Client: The target is a phosphopantetheine-binding protein from Paenibacillus.

Target sequence: MNRDQCKQQLLEVMRTKLNLHHIERLEEKMHLQEELRIDSVTLIQLLVYIELEMGYEVPDEDIEPSTFKTVEGLIDFIATLERNDLHQVSVQSNTEDKQ

Starting minibinder: SLEERARRALRRIRERGGFEAFIDKAEYFLEQFAENGLRELLERFLSILEDFAEENIDPNDPEAREKAEMRLIFKLRKLYREFLEELRRRAQ

Predicted complex (target, then binder):
């Protein structure tokens, strides 16, 4: 999954599952707590929905706190995760050239 | 009692400061687990709270506080996921 697709899926989870309706778009430079108002409890819920709605397996390991400072860090974290959802196994880029 | 243990753990966490929003949500989760008869989840939640309340976190070391908070977040994530899965199972 590319970074733009990851941002779009995260935005949908934040708005529809976490009811964070104040968030209209995500930019990688945005801070989760200070700009998006995602506190520790909301982060707990977000990580669960990353597993359940986006199909990733979040590990039970110590993760550096800096990982979740920004949207960029969050996307980088997701890029390291294993997928358990078969409908996300492959995203082929089918580019049709118009002459 | 489980309630007495939970209130004692939350009081110790509150006395350290910095987790007021979490404490409010913790009380809500305790009520949800108790109302739904989720004893195993409640006992695990209490254990997590007691361990966190007893951690020797240097109040003047922001890195230690951030690391402790992240450990708490990941433990509670696992518990919250199990809570949602159990509610889904009961709705079937």
């Amino acid at each position: 999954m590319n970074r733009d697709q990851c941002k779009q899926q995260l935005l949908e989870v934040m708005r529809t599952k976490l009811n964070l309706h104040h968030i209209e778009r995500l930019e990688e430079k945005m801070h989760l707590q200070e700009e998006l108002r995602i506190d520790s409890v909301t982060l707990i819920q977000l990580l669960v929905y990353i597993e359940l709605e986006m199909g990733y397996e979040v590990p039970d390991e110590d993760i550096e706190p800096s990982t979740f400072k920004t949207v960029e860090g969050l996307i980088d974290f997701i890029a390291t995760l294993e997928r358990n959802d078969l409908h996300q196994v492959s995203v082929q880029s089918n580019t049709e050239d118009k002459q | 009692s489980l309630e007495e243990r939970a209130r004692r753990a939350l009081r110790r966490i509150r006395e350290r400061g910095g987790f007021e929003a979490f404490i409010d949500k913790a009380e809500y989760f305790l009520e949800q687990f108790a109302e739904n008869g989720l004893r195993e989840l409640l006992e695990r939640f209490l254990s997590i709270l007691e361990d966190f309340a007893e951690e020797n976190i240097d109040p003047n070391d922001p890195e230690a506080r951030e690391k402790a908070e992240m450990r708490l977040i990941f433990k509670l994530r696992k518990l919250y996921r199990e809570f949602l899965e159990e509610l889904r199972r009961r709705a079937q």

Consultant: All structures and binding changes here are computed predictions, not measurements.

Client: The first trial makes two binder substitutions, Y80→S and L84→Y, in helix 4. Y80 rests against target Q45 and V48, and L84 against target Y49. Might this variant be expected to bind more poorly?

Consultant: Yes, much poorer binding is expected, so the starting design remains the running best. S80 only grazes target I44 and V48, while Y84 meets target L52. Losing the broad ring at 80 may be costly, but either substitution could be responsible.

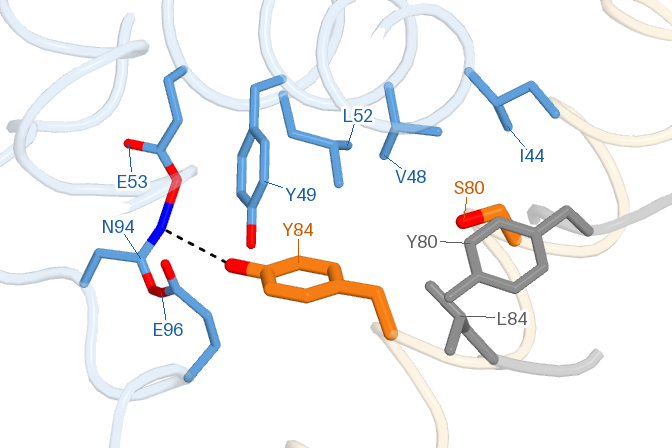
Y80→S and L84→Y near target I44, V48, Y49 and L52, with old side chains gray, new ones orange and target residues blue. Throughout, dashed lines are the polar contacts of just the one model drawn; a bond that most other predictions lack is treated as absent in the text.

Client: Binder F74, also in helix 4, nestles among target L47, V58, I63, F68 and F77. Where does F74→E stand relative to the running best?

Consultant: Far behind in predicted binding. E74 contacts target E61 instead, and binder K67 loses target P65, although binder R77 gains a hydrogen bond to the backbone of target P59. A carboxylate is costly to bury, so it probably cannot use this hydrophobic patch.

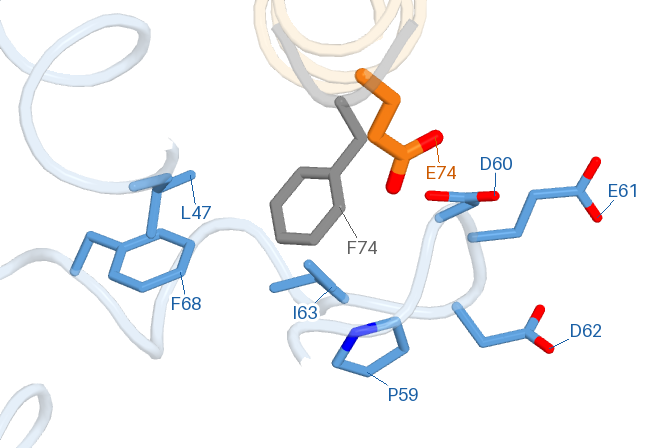
F74→E near target L47, E61, I63 and F68.

Client: Next come R71→P and F74→M. R71 only brushes target D62, and F74 occupies that hydrophobic patch. Does this variant bind less well than the running best?

Consultant: No, it should bind about as well, and neither substitution is kept. P71 has no lasting contact, M74 touches target I63, and binder K67 loses target P65. Methionine may preserve enough hydrophobic character, and proline's tendency to disrupt helices brings no evident net penalty.

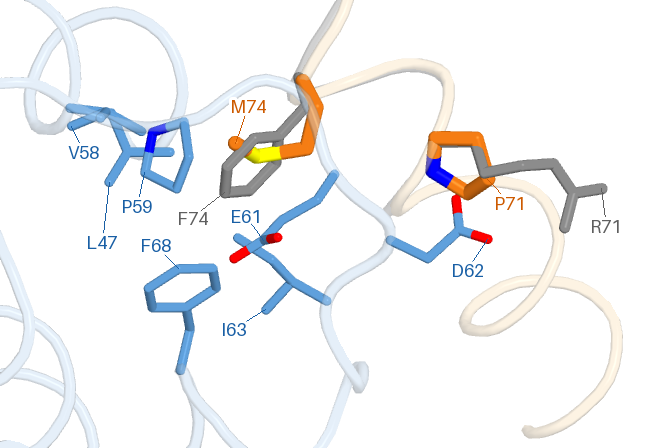
R71→P and F74→M near target L47, D62, I63 and F68.

Client: Binder R77, in helix 4, lies across target L47, V48 and V58 and forms salt bridges with target E51 and D60. How does R77→W stack up against the running best?

Consultant: Far behind, by prediction. The variant cannot be placed reliably on the target, so its contacts are unknown. Tryptophan presumably cannot replace a flexible, positive side chain that reaches both acids.

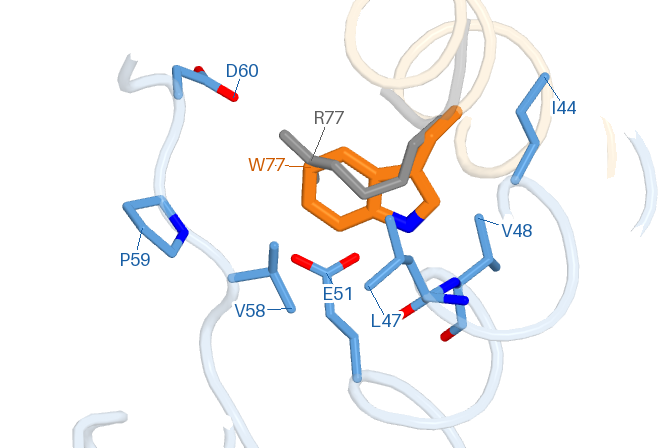
R77→W, overlaid on the earlier design's pose, near target L47, E51, V58 and D60.

Client: Binder E66 and K67, early in helix 4, both touch target P65. Might E66→L with K67→Q be expected to bind more poorly?

Consultant: Yes, far poorer binding is expected. Both new residues still touch P65, and binder F74 adds target P59, so the contacts don't explain the drop.

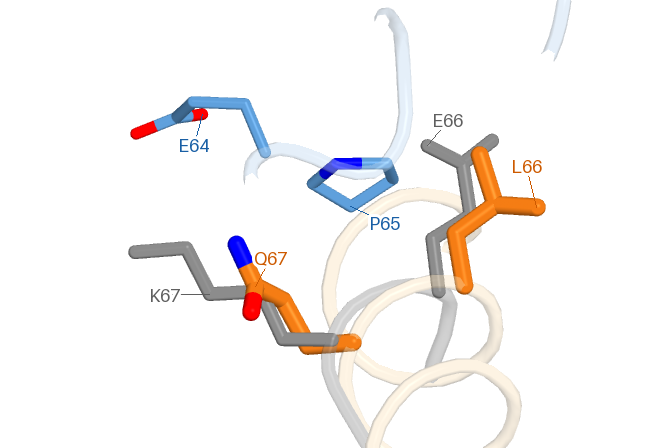
E66→L and K67→Q beside target E64 and P65.

Client: R71→K replaces the arginine that skims target D62. Where does it stand relative to the running best?

Consultant: Level in predicted binding, and it isn't carried forward. K71 forms a salt bridge with target D62, but such pairs may add little when water competes for both charges.

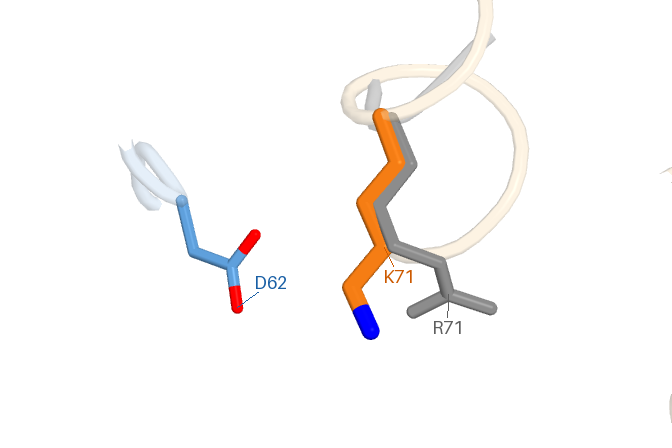
R71→K beside target D62.

Client: R77→N replaces the arginine bridging target E51 and D60. Does it bind less well than the running best?

Consultant: Yes, much less well in the prediction, with no trustworthy bound arrangement. Asparagine is short and neutral, so, like tryptophan, it probably lacks the combination of charge and reach this site favors.

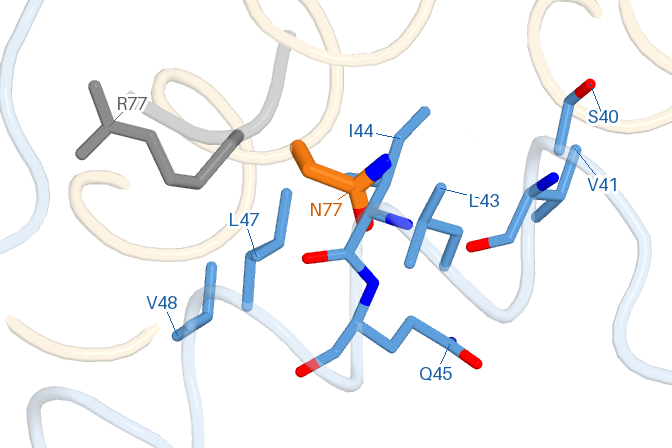
R77→N, overlaid on the earlier design's pose, near target I44, L47 and V48.

Client: Binder A26, in helix 2, has no consistent target contact. How does A26→L stack up?

Consultant: It is predicted to come out ahead and becomes the running best. L26 makes no consistent contact either, but binder F22 now meets target S40 and I44, and binder Y80 also reaches I44. The larger side chain may act indirectly, adjusting how the binder's helices sit together.

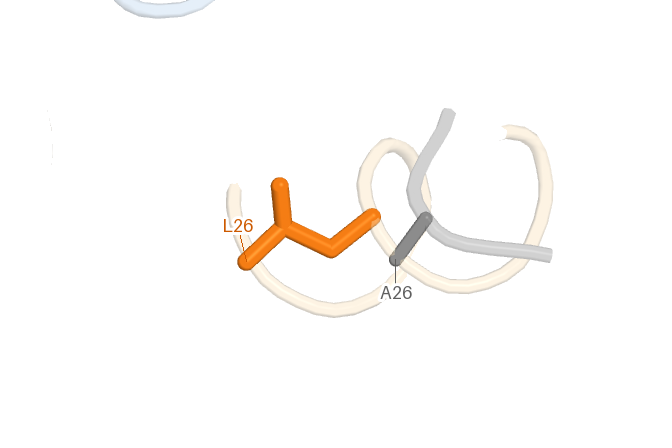
A26→L, with no target residue close enough to draw.

Client: In helix 4, binder R81 touches target V48 and L52 and pairs with target E51, while binder L84 touches target Y49. Might R81→Y with L84→W bind more poorly?

Consultant: Yes, much poorer binding is expected. Y81 keeps the hydrophobic contacts but loses the salt bridge, and W84 hardly reaches Y49. Binder K25 and F29 also lose their links to target D39 and V41, respectively. Lost charge and added bulk could both contribute.

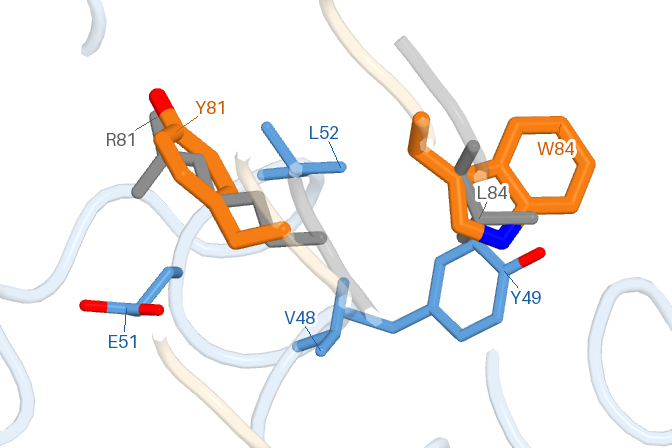
R81→Y and L84→W near target V48, Y49, E51 and L52.

Client: E15→A alters a helix 1 residue without steady target contact, and F74→I replaces the ring in the hydrophobic patch around target I63. Where does this pair stand?

Consultant: Ahead in predicted binding, so both join the running best. A15 stays clear of the target, and I74 touches target D60 and I63, giving up much of the ring's reach. The contacts don't explain the gain, and neither substitution can be credited alone, but a ring at 74 appears unnecessary.

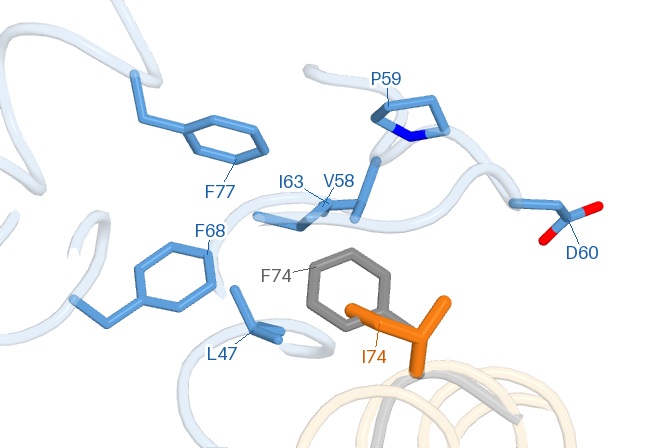
F74→I near target L47, V58, D60, I63 and F68.

Client: R81→I changes the arginine that lies against target V48 and L52 and pairs with target E51. Does it bind less well than the running best?

Consultant: Yes, weaker binding is predicted. I81 touches all three but cannot form the salt bridge, which suggests the charge matters. Nearby, binder R77 loses a hydrogen bond to the target V58 backbone, and binder Y80 and L84 lose target Q45 and Y49, respectively.

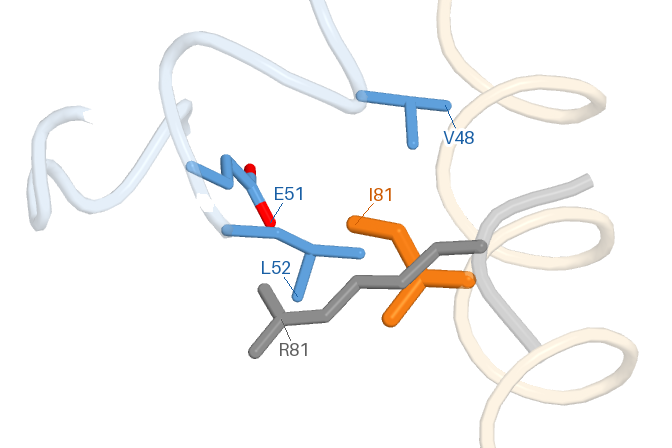
R81→I near target V48, E51 and L52.

Client: Binder K25, in helix 2, pairs with target D39 and touches target V41. Binder M70, in helix 4, sits against target I63, P65 and F68. How does K25→E with M70→L stack up?

Consultant: Behind the running best, by prediction. L70 keeps the same partners. E25 hydrogen-bonds to the backbone of target S40 and V41, but puts negative charge beside D39. Binder F22 also loses contacts, and binder E69 its hydrogen bond to S40. Repulsion is a plausible cause, though it isn't isolated.

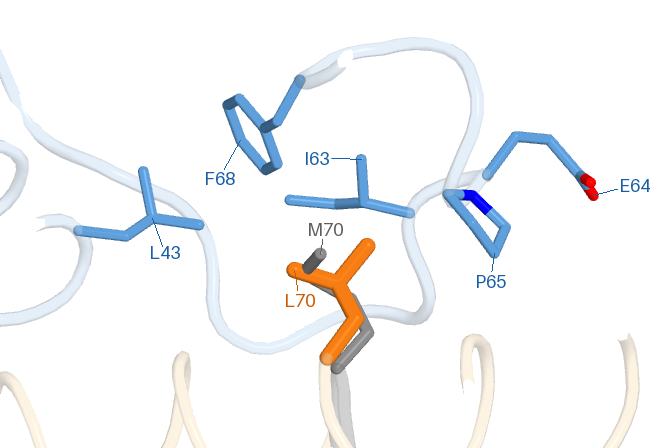
M70→L near target I63, P65 and F68.

Client: Binder E66 touches target P65, and binder L84 touches target Y49. Might E66→D with L84→V be expected to bind more poorly?

Consultant: No, it is expected to bind better, and both enter the running best. D66 retains P65, while V84 touches target Y49 and L52. Binder E85 also reaches L52, though binder R88 comes near the like-charged target K17. Shorter side chains may let the helix settle more snugly, but their shares can't be separated.

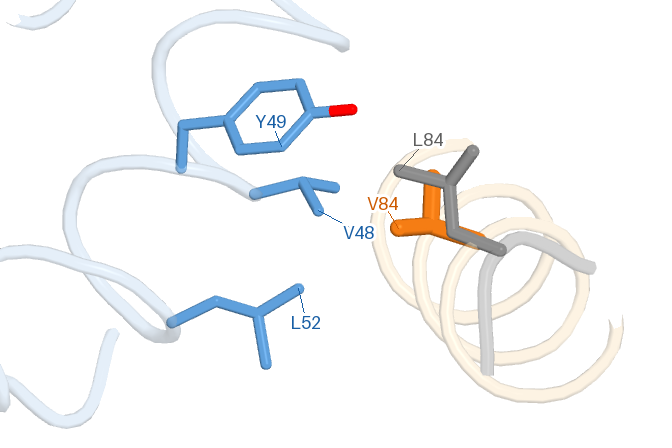
L84→V near target V48, Y49 and L52.

Client: Binder F29, in helix 2, covers target V41 and I44, while binder I48, in helix 3, has no regular contact. Where does F29→I with I48→L stand?

Consultant: Level with the running best in modelled binding, and neither is kept. I29 retains only V41, and L48 stays off the interface. Binder Y28 picks up V41, perhaps offsetting contacts lost by binder F22 and E69.

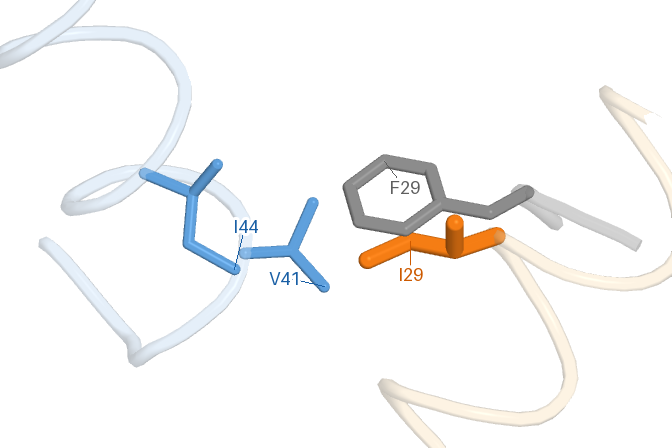
F29→I beside target V41 and I44.

Client: In helix 4, binder D66 meets target P65, and binder L76 meets target I44. Does D66→I with L76→F bind less well?

Consultant: Yes, according to the prediction. I66 still meets P65, but F76 makes only glancing contact with I44. The ring may fit poorly, or the acid at 66 may be missed.

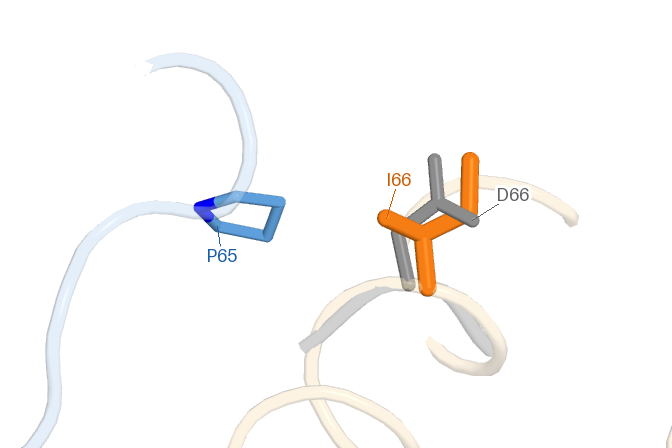
D66→I beside target P65.

Client: On the same helix, binder E69 hydrogen-bonds to target S40, and binder K78 forms a salt bridge with target D60. How does E69→L with K78→Y stack up?

Consultant: It is predicted to fall behind. L69 scarcely reaches S40, and Y78 has no stable contact. Both polar interactions disappear without replacement, which probably accounts for the decline.

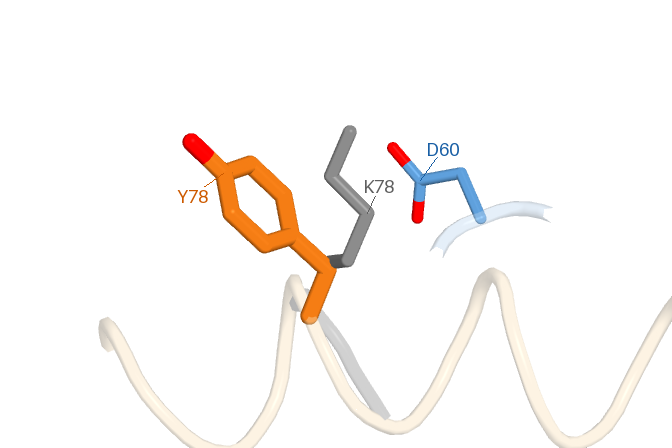
K78→Y beside target D60.

Client: Binder D66 rests on target P65, and binder R71 grazes target D62. Might D66→F with R71→H bind more poorly?

Consultant: Yes, far poorer binding is expected. F66 touches target P65 and K69, while H71 has no steady partner. Binder F22 loses target V41 and I44, and binder M70 loses target I63, so the pair may disturb how the binder sits.

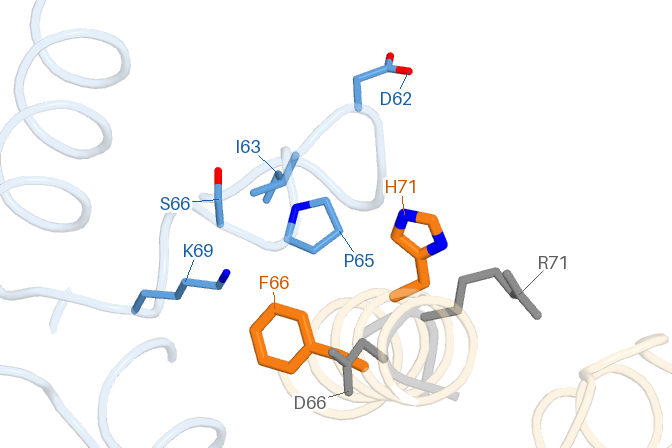
D66→F and R71→H near target D62, P65 and K69.

Client: Binder I74 touches target D60 and I63, and binder R77 bridges target E51 and D60. Where does I74→L with R77→Y stand?

Consultant: Far behind in predicted binding. L74 keeps only I63. Y77 covers target I44, L47, V48 and V58 and hydrogen-bonds to E51 and the V58 backbone, yet both salt bridges are gone. Their loss is the likely cause, given the other substitutions at 77, though L74 may contribute.

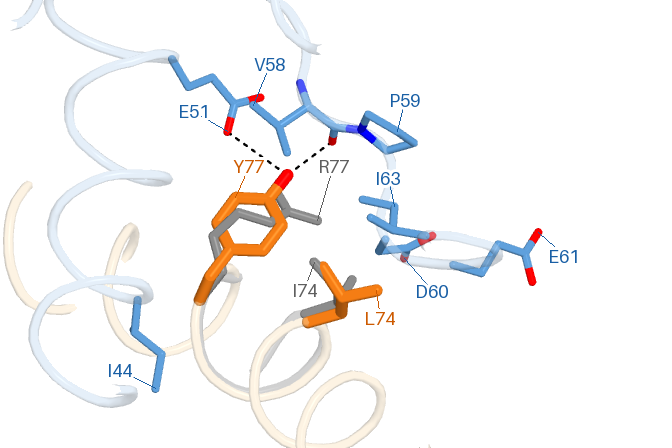
I74→L and R77→Y near target E51, V58, D60 and I63.

Client: Binder K67 leans on target P65. Does K67→R bind less well than the running best?

Consultant: No, similar binding is predicted, and it isn't kept. R67 retains P65 and adds a salt bridge with target E64. As at binder position 71, an extra charge pair at the edge seems to offer little.

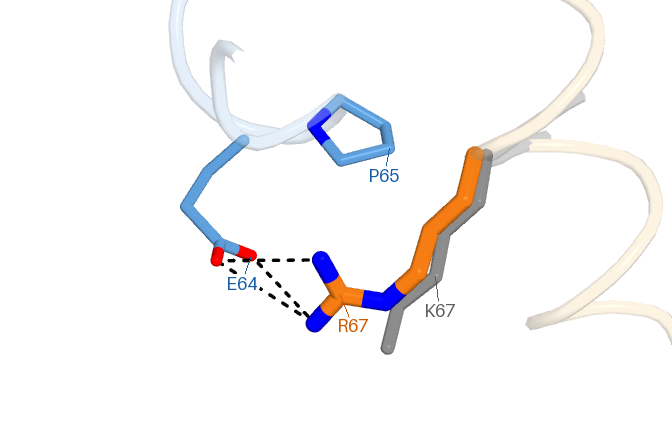
K67→R beside target E64 and P65.

Client: Which design is best overall?

Consultant: The one carrying E15→A, A26→L, E66→D, F74→I and L84→V. It is predicted to bind far better than the start, and its interface is modelled with confidence.

Final sequence: SLEERARRALRRIRARGGFEAFIDKLEYFLEQFAENGLRELLERFLSILEDFAEENIDPNDPEARDKAEMRLIIKLRKLYREFVEELRRRAQ

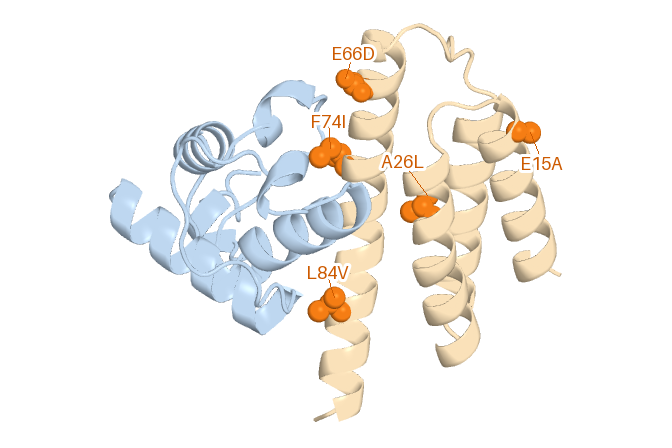
The final complex, with the target pale blue, the binder pale orange and side chains that differ from the start as orange spheres.

Client: What does this target want from a binder?

Consultant: The predictions favor a helix that covers the target's hydrophobic surface and offers positive charges to the acids beside it. The clearest case is binder R77, spanning target E51 and D60. Binder R81 also pairs with E51, and binder K78 with D60, though the evidence for K78 comes from a double substitution.

Binder M70, I73, I74, L76 and Y80 cover the surface running from target L43, I44 and V48 to I63, P65 and F68. Position 74 appears to need a hydrophobic side chain, though not necessarily an aromatic one. Binder E69 adds a hydrogen bond to target S40. From helix 2, F22 and F29 cover target V41 and I44, K25 pairs with target D39, and leucine at 26 seems to help indirectly.

Paired substitutions tentatively favor an acid at binder position 66 and a compact hydrophobic residue at 84. The predictions argue against replacing the arginines at 77 and 81 or putting an acid at 74, and, less certainly, against an acid at 25, hydrophobic residues at 66 and large rings at 76 or 84.